Q: The target is CMRF35-like molecule 8 from Laurasiatheria, possibly a single domain of it: MTQQDRASWLPSALALLLLWAPGSWSLSGPRTVTGTVGGSLSVQCQYEEEFTGHVKYWYSDLHKKIVETTKSKREVRRGRVSIRDDPANLTFTVTLDSLTEEDDGTYMCGIDKWGPDPTFQVKVSVFP

The starting nanobody is: EVQLVESGGGLVQAGGSLRLSCVASGITISGHVLAWYRQPPGNERDWVATISDTDTLYADSVKGRFTVSRDNAKNTLYLQMNSLEPEDTATYYCWDKTAFIWGQGTLVTVSS

The predicted pose of the binder on its target:
Amino acid sequence: MTQQDRASWLPSALALLLLWAPGSWSLSGPRTVTGTVGGSLSVQCQYEEEFTGHVKYWYSDLHKKIVETTKSKREVRRGRVSIRDDPANLTFTVTLDSLTEEDDGTYMCGIDKWGPDPTFQVKVSVFP
Amino acid sequence: EVQLVESGGGLVQAGGSLRLSCVASGITISGHVLAWYRQPPGNERDWVATISDTDTLYADSVKGRFTVSRDNAKNTLYLQMNSLEPEDTATYYCWDKTAFIWGQGTLVTVSS
């Protein structure tokens, strides 16, 4: 039997309910990920079933889209960054290879839909 | 160079109206999905409206007061804002979702 919280569901359920705020509540992931120069890191973002057929993307807070899936390609690579959609697990994963200090920054995973896009902010920290 | 440039912001009394413009250069917006977002002071950017060639959609907070439109021949997106409230105070951004290009924003201040 899997529980969502070991201590008590009520306090953790309140925290989970607060995390379901409008706008981004249907997309979640790690708030912070870390890596080292020359290494790799991965960010896994989880989405709701209604988005299995939608385009997933990764962009920087400098308002530039880095990589996205397409309707025909669930795995796409652009340079050192790749994105892979896994609808069976309702996740998509972004992988950044050969990290440099310039990769340090704030990013968003997102889903392309009519109206507002679900997005989730991820801080990427890269250490020497 | 591709860019979107917003204009039309300013100071307005509650109950007043403003019309924002977003002029695209370096790209053609015909066939694109475009949107307006706004960022109130000290807060995150909020969705306002989306427009395709055929359809529009509005946030509940602006429905009935704001109208998004486009003039593809002038390569321009518009936001008509009526019955403005102090809560509408924000920097307004246009977004070409298809091209993934953001404008730099125009400030709207609604005084009570």

A: Every verdict on binding here comes from a prediction of the interface, so structures and outcomes alike are computed, not measured.

Q: With each chain numbered sequentially, what does L57I do? The binder's Leu57, in CDR2, rests against the target's Trp114.

A: The variant scores about level with the starting design, which remains the incumbent. Ile57 still lies against Trp114, so a similarly sized aliphatic side chain seems to serve equally well.

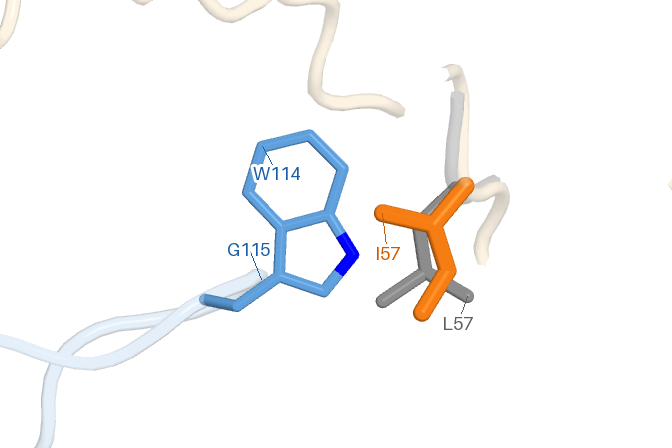
L57I beside target Trp114 and Gly115, with the old side chain in gray, the new one in orange and target residues in blue. In every panel, a dashed line is a polar contact in that particular model; the text goes by what most predictions agree on, which may be fewer bonds.

Q: Ser52, also in CDR2, touches the same target tryptophan. How does S52F fare?

A: The modelled interface deteriorates, and serine stays. Phe52 still meets Trp114, and the binder's Lys97 gains packing against target Asp112. Those contacts don't explain the decline, though the ring may be awkwardly large here.

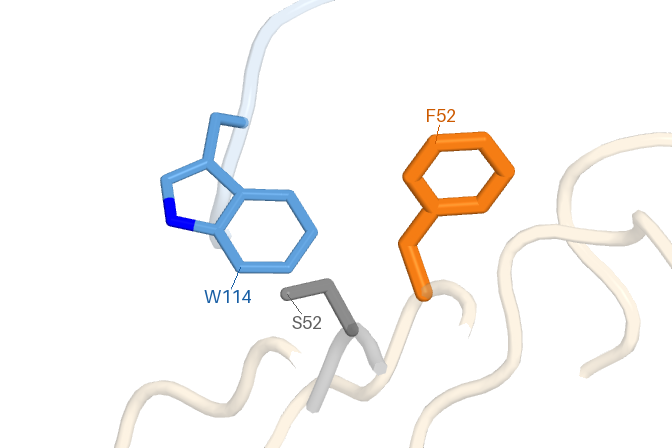
S52F with target Trp114.

Q: What about T50N? Thr50 is another CDR2 residue lying against target Trp114.

A: This variant scores above the incumbent and replaces it. Asn50 keeps the Trp114 contact, reaches target Gly115 and hydrogen-bonds to its backbone. The amide extends farther than threonine's hydroxyl, which probably suits the exposed backbone of this target loop.

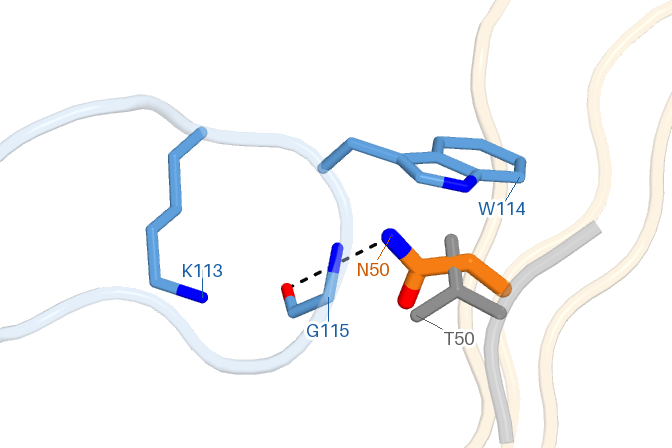
T50N with target Lys113, Trp114 and Gly115.

Q: With Asn50 in place, what happens when L57F puts a ring where the binder's leucine meets target Trp114?

A: The modelled interface deteriorates sharply, so Leu57 stays. No reliable pose emerges for the complex. Aromatic rings can stack on tryptophan, but this position may lack room for a broad, rigid side chain.

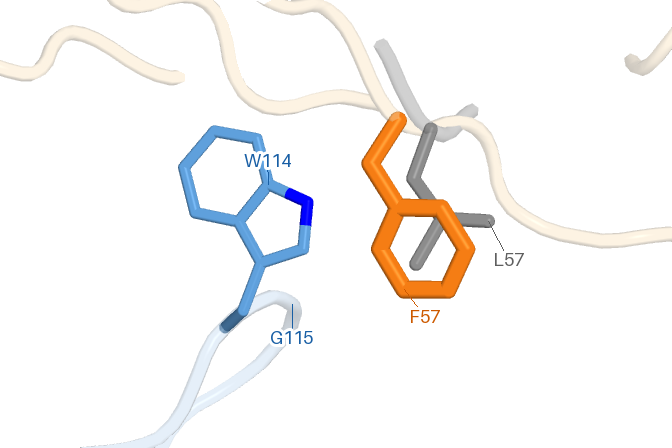
L57F with target Trp114 and Gly115.

Q: Ile51 in CDR2 only grazes target Trp114. Does I51D matter?

A: The modelled interface is essentially unchanged, and the mutation is not kept. Asp51 is just as marginal to Trp114, which may be why such a different chemistry makes so little difference.

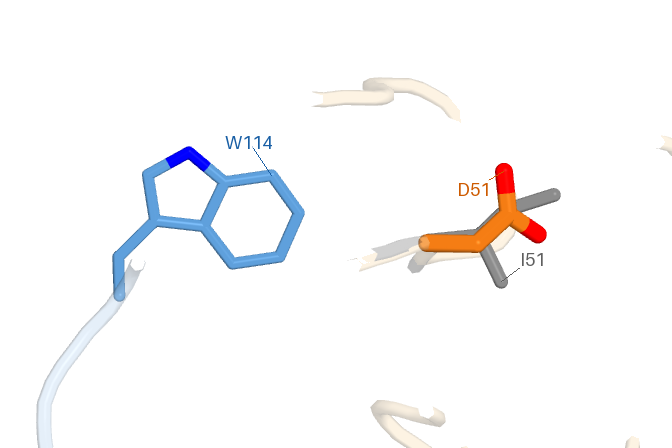
I51D with target Trp114.

Q: And T56R? Thr56, in the same binder loop, also has only glancing contact with target Trp114.

A: It scores on a par with the incumbent, which keeps Thr56. Arg56 hardly reaches the tryptophan either, so the added length and positive charge apparently find no useful partner.

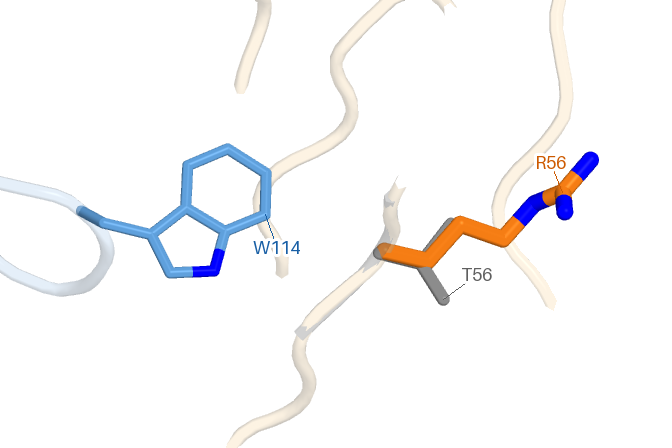
T56R near target Trp114, with the old binder laid onto the new pose.

Q: In CDR3, Phe100 lies against the target's strand residues Tyr57, Tyr59 and Lys65. What comes of F100V?

A: The variant scores far below the incumbent and is dropped. Val100 touches Lys65 but neither tyrosine. The short, branched side chain seems to give up the ring's packing and supply nothing in return.

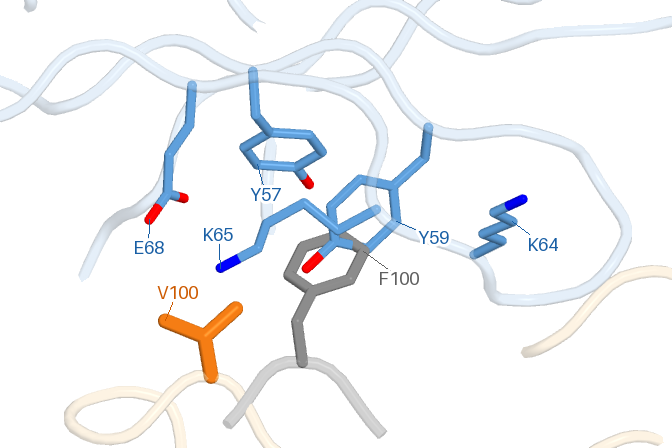
F100V with target Tyr57, Tyr59, Lys64, Lys65 and Glu68.

Q: Back at the binder's Leu57, which sits against target Trp114, how does L57Y do?

A: It falls far below the incumbent, and leucine is retained. The prediction cannot place the binder with confidence. Since isoleucine is tolerated while phenylalanine and tyrosine are not, ring bulk is the likely problem.

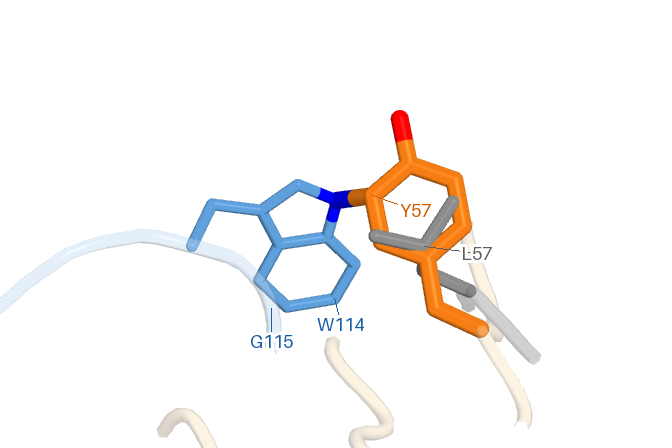
L57Y with target Trp114 and Gly115.

Q: The binder's Asn50 touches target Trp114 and Gly115 and hydrogen-bonds to the glycine's backbone. What is the effect of N50S?

A: The modelled interface deteriorates, so asparagine stays. Ser50 holds on to Trp114 but loses both the packing and the bond with Gly115. Serine is polar too, but presumably too short to span the gap.

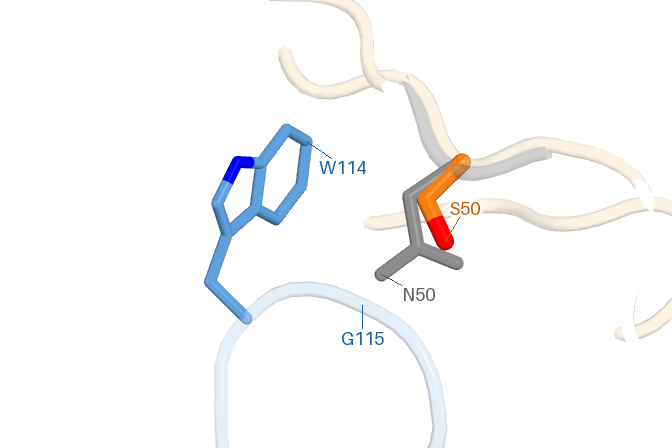
N50S near target Trp114 and Gly115, with the old binder laid onto the new pose.

Q: What if N50R replaces that same asparagine, next to target Trp114 and Gly115?

A: That variant scores far below the incumbent and is set aside. There is no dependable pose to inspect. One possibility is that long, charged arginine cannot fit where the target loop comes so close.

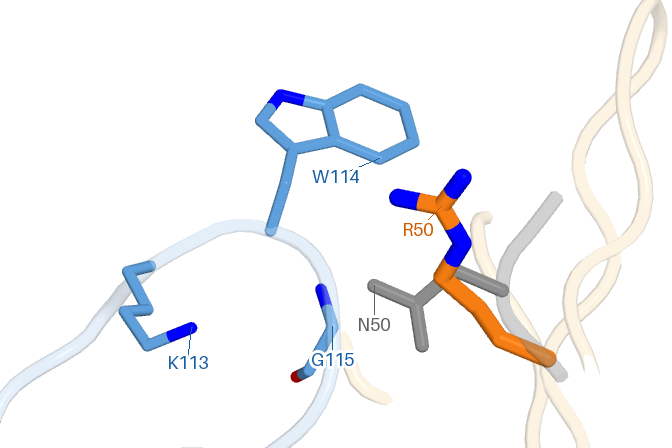
N50R with target Lys113, Trp114 and Gly115.

Q: Lys97 in CDR3 forms salt bridges with target Asp112 and Asp117 and a hydrogen bond to the backbone of target Lys113. How does K97R compare?

A: The modelled interface deteriorates severely, and Lys97 remains. The binder's placement becomes uncertain even though the charge is preserved. Lysine's compact ammonium group may fit among these partners in a way that arginine's wide, flat guanidinium cannot.

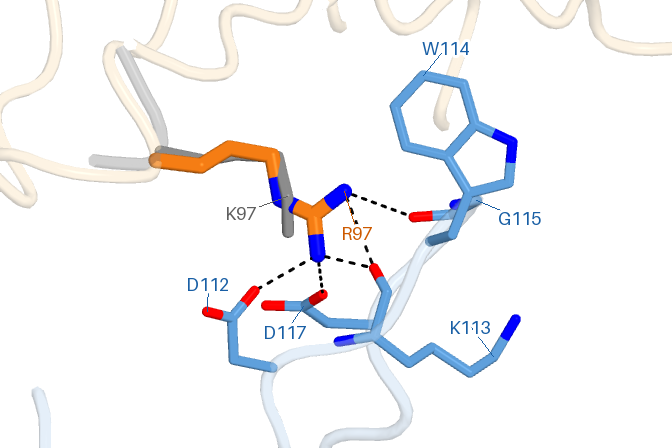
K97R with target Asp112, Lys113, Trp114, Gly115 and Asp117.

Q: What does F100T do, where the binder's phenylalanine meets target Tyr57, Tyr59 and Lys65?

A: It scores below the incumbent and is not carried forward. Thr100 touches Tyr59 and Lys65 but misses Tyr57, while the binder's Arg45 gains contact with target His63. Keeping Tyr59 may be part of why threonine costs less than valine.

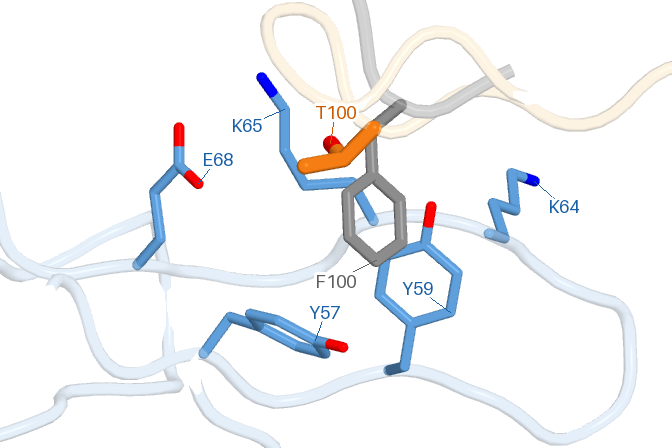
F100T with target Tyr57, Tyr59, Lys64, Lys65 and Glu68.

Q: Trp95 in CDR3 leans on target Asp117. What happens with W95R?

A: The variant lands far below the incumbent, so Trp95 stays. Arg95 makes a salt bridge with Asp117 and a hydrogen bond to target Tyr59. Elsewhere, binder Arg45 meets target His63 and binder Phe100 meets target Glu68, while Asn50 loses its bond to the target's Gly115 backbone. The contacts alone don't explain so large a drop, but the new polar pairings may not repay the cost of burying a charge and removing a large ring.

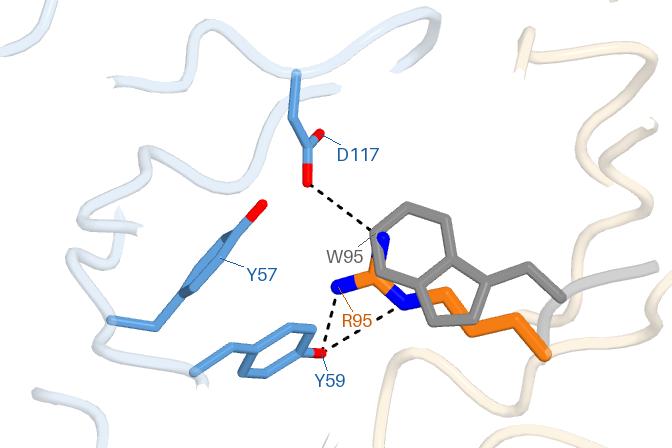
W95R with target Tyr57, Tyr59 and Asp117.

Q: F100G removes the binder side chain that lies against target Tyr57, Tyr59 and Lys65. Where does that leave the design?

A: The modelled interface improves, and this variant becomes the incumbent, carrying T50N with it. Gly100 forms a backbone-to-backbone hydrogen bond with Lys65. The binder's Trp95 now packs against Tyr59 and hydrogen-bonds to it, although Asn50 loses its bond to target Gly115. Glycine probably lets CDR3 settle closer to the target's strands, an adjustment that valine and threonine may obstruct.

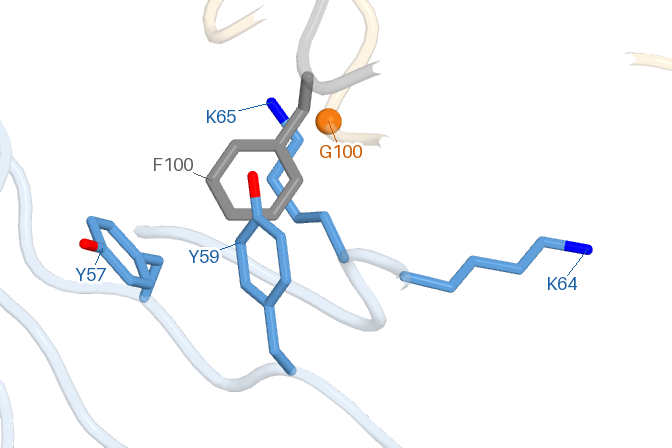
F100G with target Tyr57, Tyr59, Lys64 and Lys65.

Q: In this incumbent, Asn50 still sits against target Trp114 and Gly115. What does N50D bring?

A: It scores far below the incumbent, and Asn50 is kept. Asp50 touches the same residues and restores the hydrogen bond to the Gly115 backbone. However, the bonds from binder Trp95 to target Tyr59 and from binder Gly100 to target Lys65 disappear. A negative charge may be unwelcome beside a target loop bearing Asp112 and Asp117, and the Gly115 bond alone is evidently not enough.

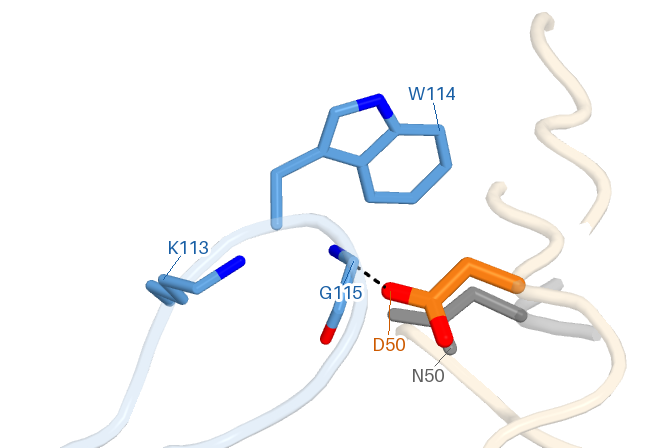
N50D with target Lys113, Trp114 and Gly115.

Q: The binder's Gly100 pairs its backbone with that of target Lys65. How does G100E turn out?

A: The modelled interface deteriorates greatly, so glycine stays. No trustworthy pose is found. Glutamate could in principle pair with lysine, but its side chain may instead prevent the close backbone approach that glycine allows.

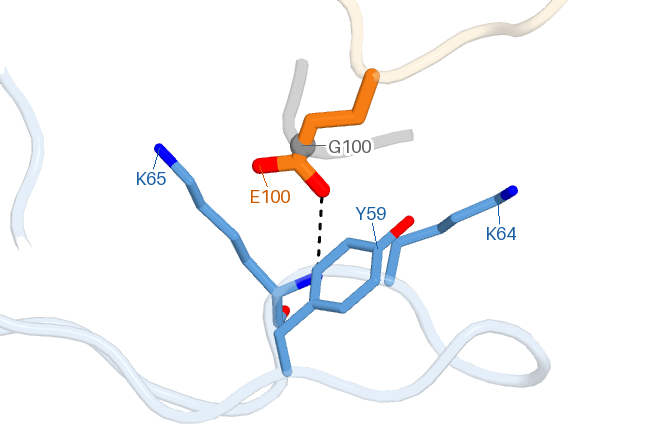
G100E with target Tyr59, Lys64 and Lys65.

Q: Asp55 in CDR2 rests on target Trp114. What about D55L?

A: This variant scores far below the incumbent, which keeps Asp55. The prediction settles on no convincing pose, so contacts cannot explain the result. Aspartate may help shape the CDR2 turn or suit a partly exposed position better than leucine does.

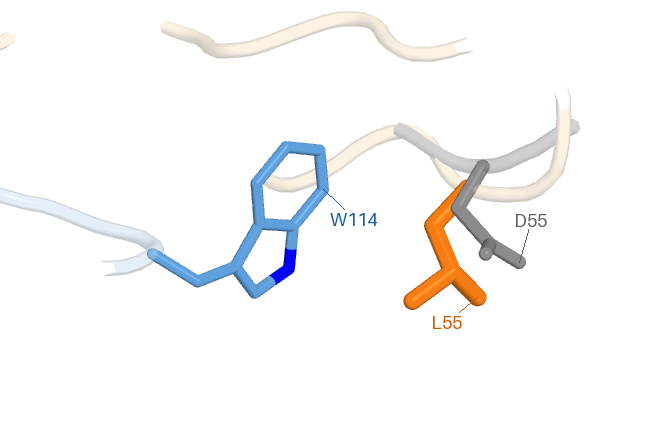
D55L near target Trp114, with the variant laid onto the earlier design's pose.

Q: Which design is best overall?

A: The one carrying T50N and F100G. It scores far above the starting nanobody, and its interface is predicted with confidence. Its sequence is: EVQLVESGGGLVQAGGSLRLSCVASGITISGHVLAWYRQPPGNERDWVANISDTDTLYADSVKGRFTVSRDNAKNTLYLQMNSLEPEDTATYYCWDKTAGIWGQGTLVTVSS

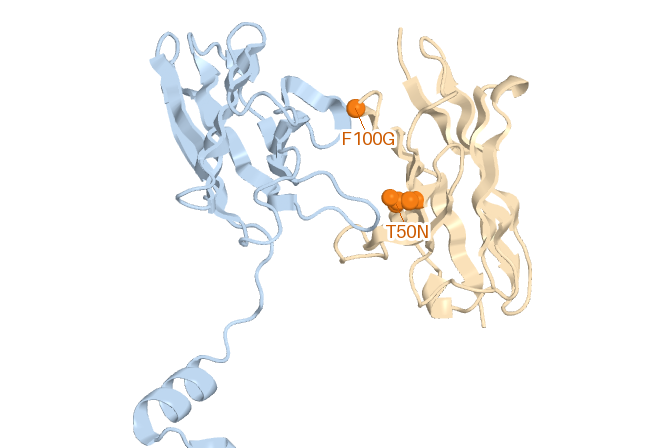
The whole final complex, with the target in pale blue, the binder in pale orange and the changes from T50N and F100G as orange spheres.

Q: What does this target want from a binder?

A: The predictions favor a binder that holds both the target's loop from Asp112 to Asp117 and the neighbouring strands. On the loop, binder Val33, Asn50, Ser52, Asp55 and Leu57 surround target Trp114, while framework Trp47 lies against target Gly115 and Pro116. The preferred side chains are a neutral amide at 50, a small one at 52, aspartate at 55 and a medium aliphatic one at 57. Binder Lys97 pairs with target Asp112 and Asp117, and framework Tyr37 hydrogen-bonds to the latter's backbone.

On the strands, the predictions favor tryptophan at binder position 95, against target Tyr57 and Tyr59, and glycine at 100, pairing backbones with target Lys65. Framework Trp102 adds packing against target Tyr59 and His63 and a backbone bond with the histidine.

They argue against aromatic rings at binder positions 52 and 57, serine or a charge at 50, leucine at 55, arginine at 95 or 97, and valine, threonine or glutamate at 100. Positions 51 and 56 tolerate the charged residues tried there, with no predicted gain.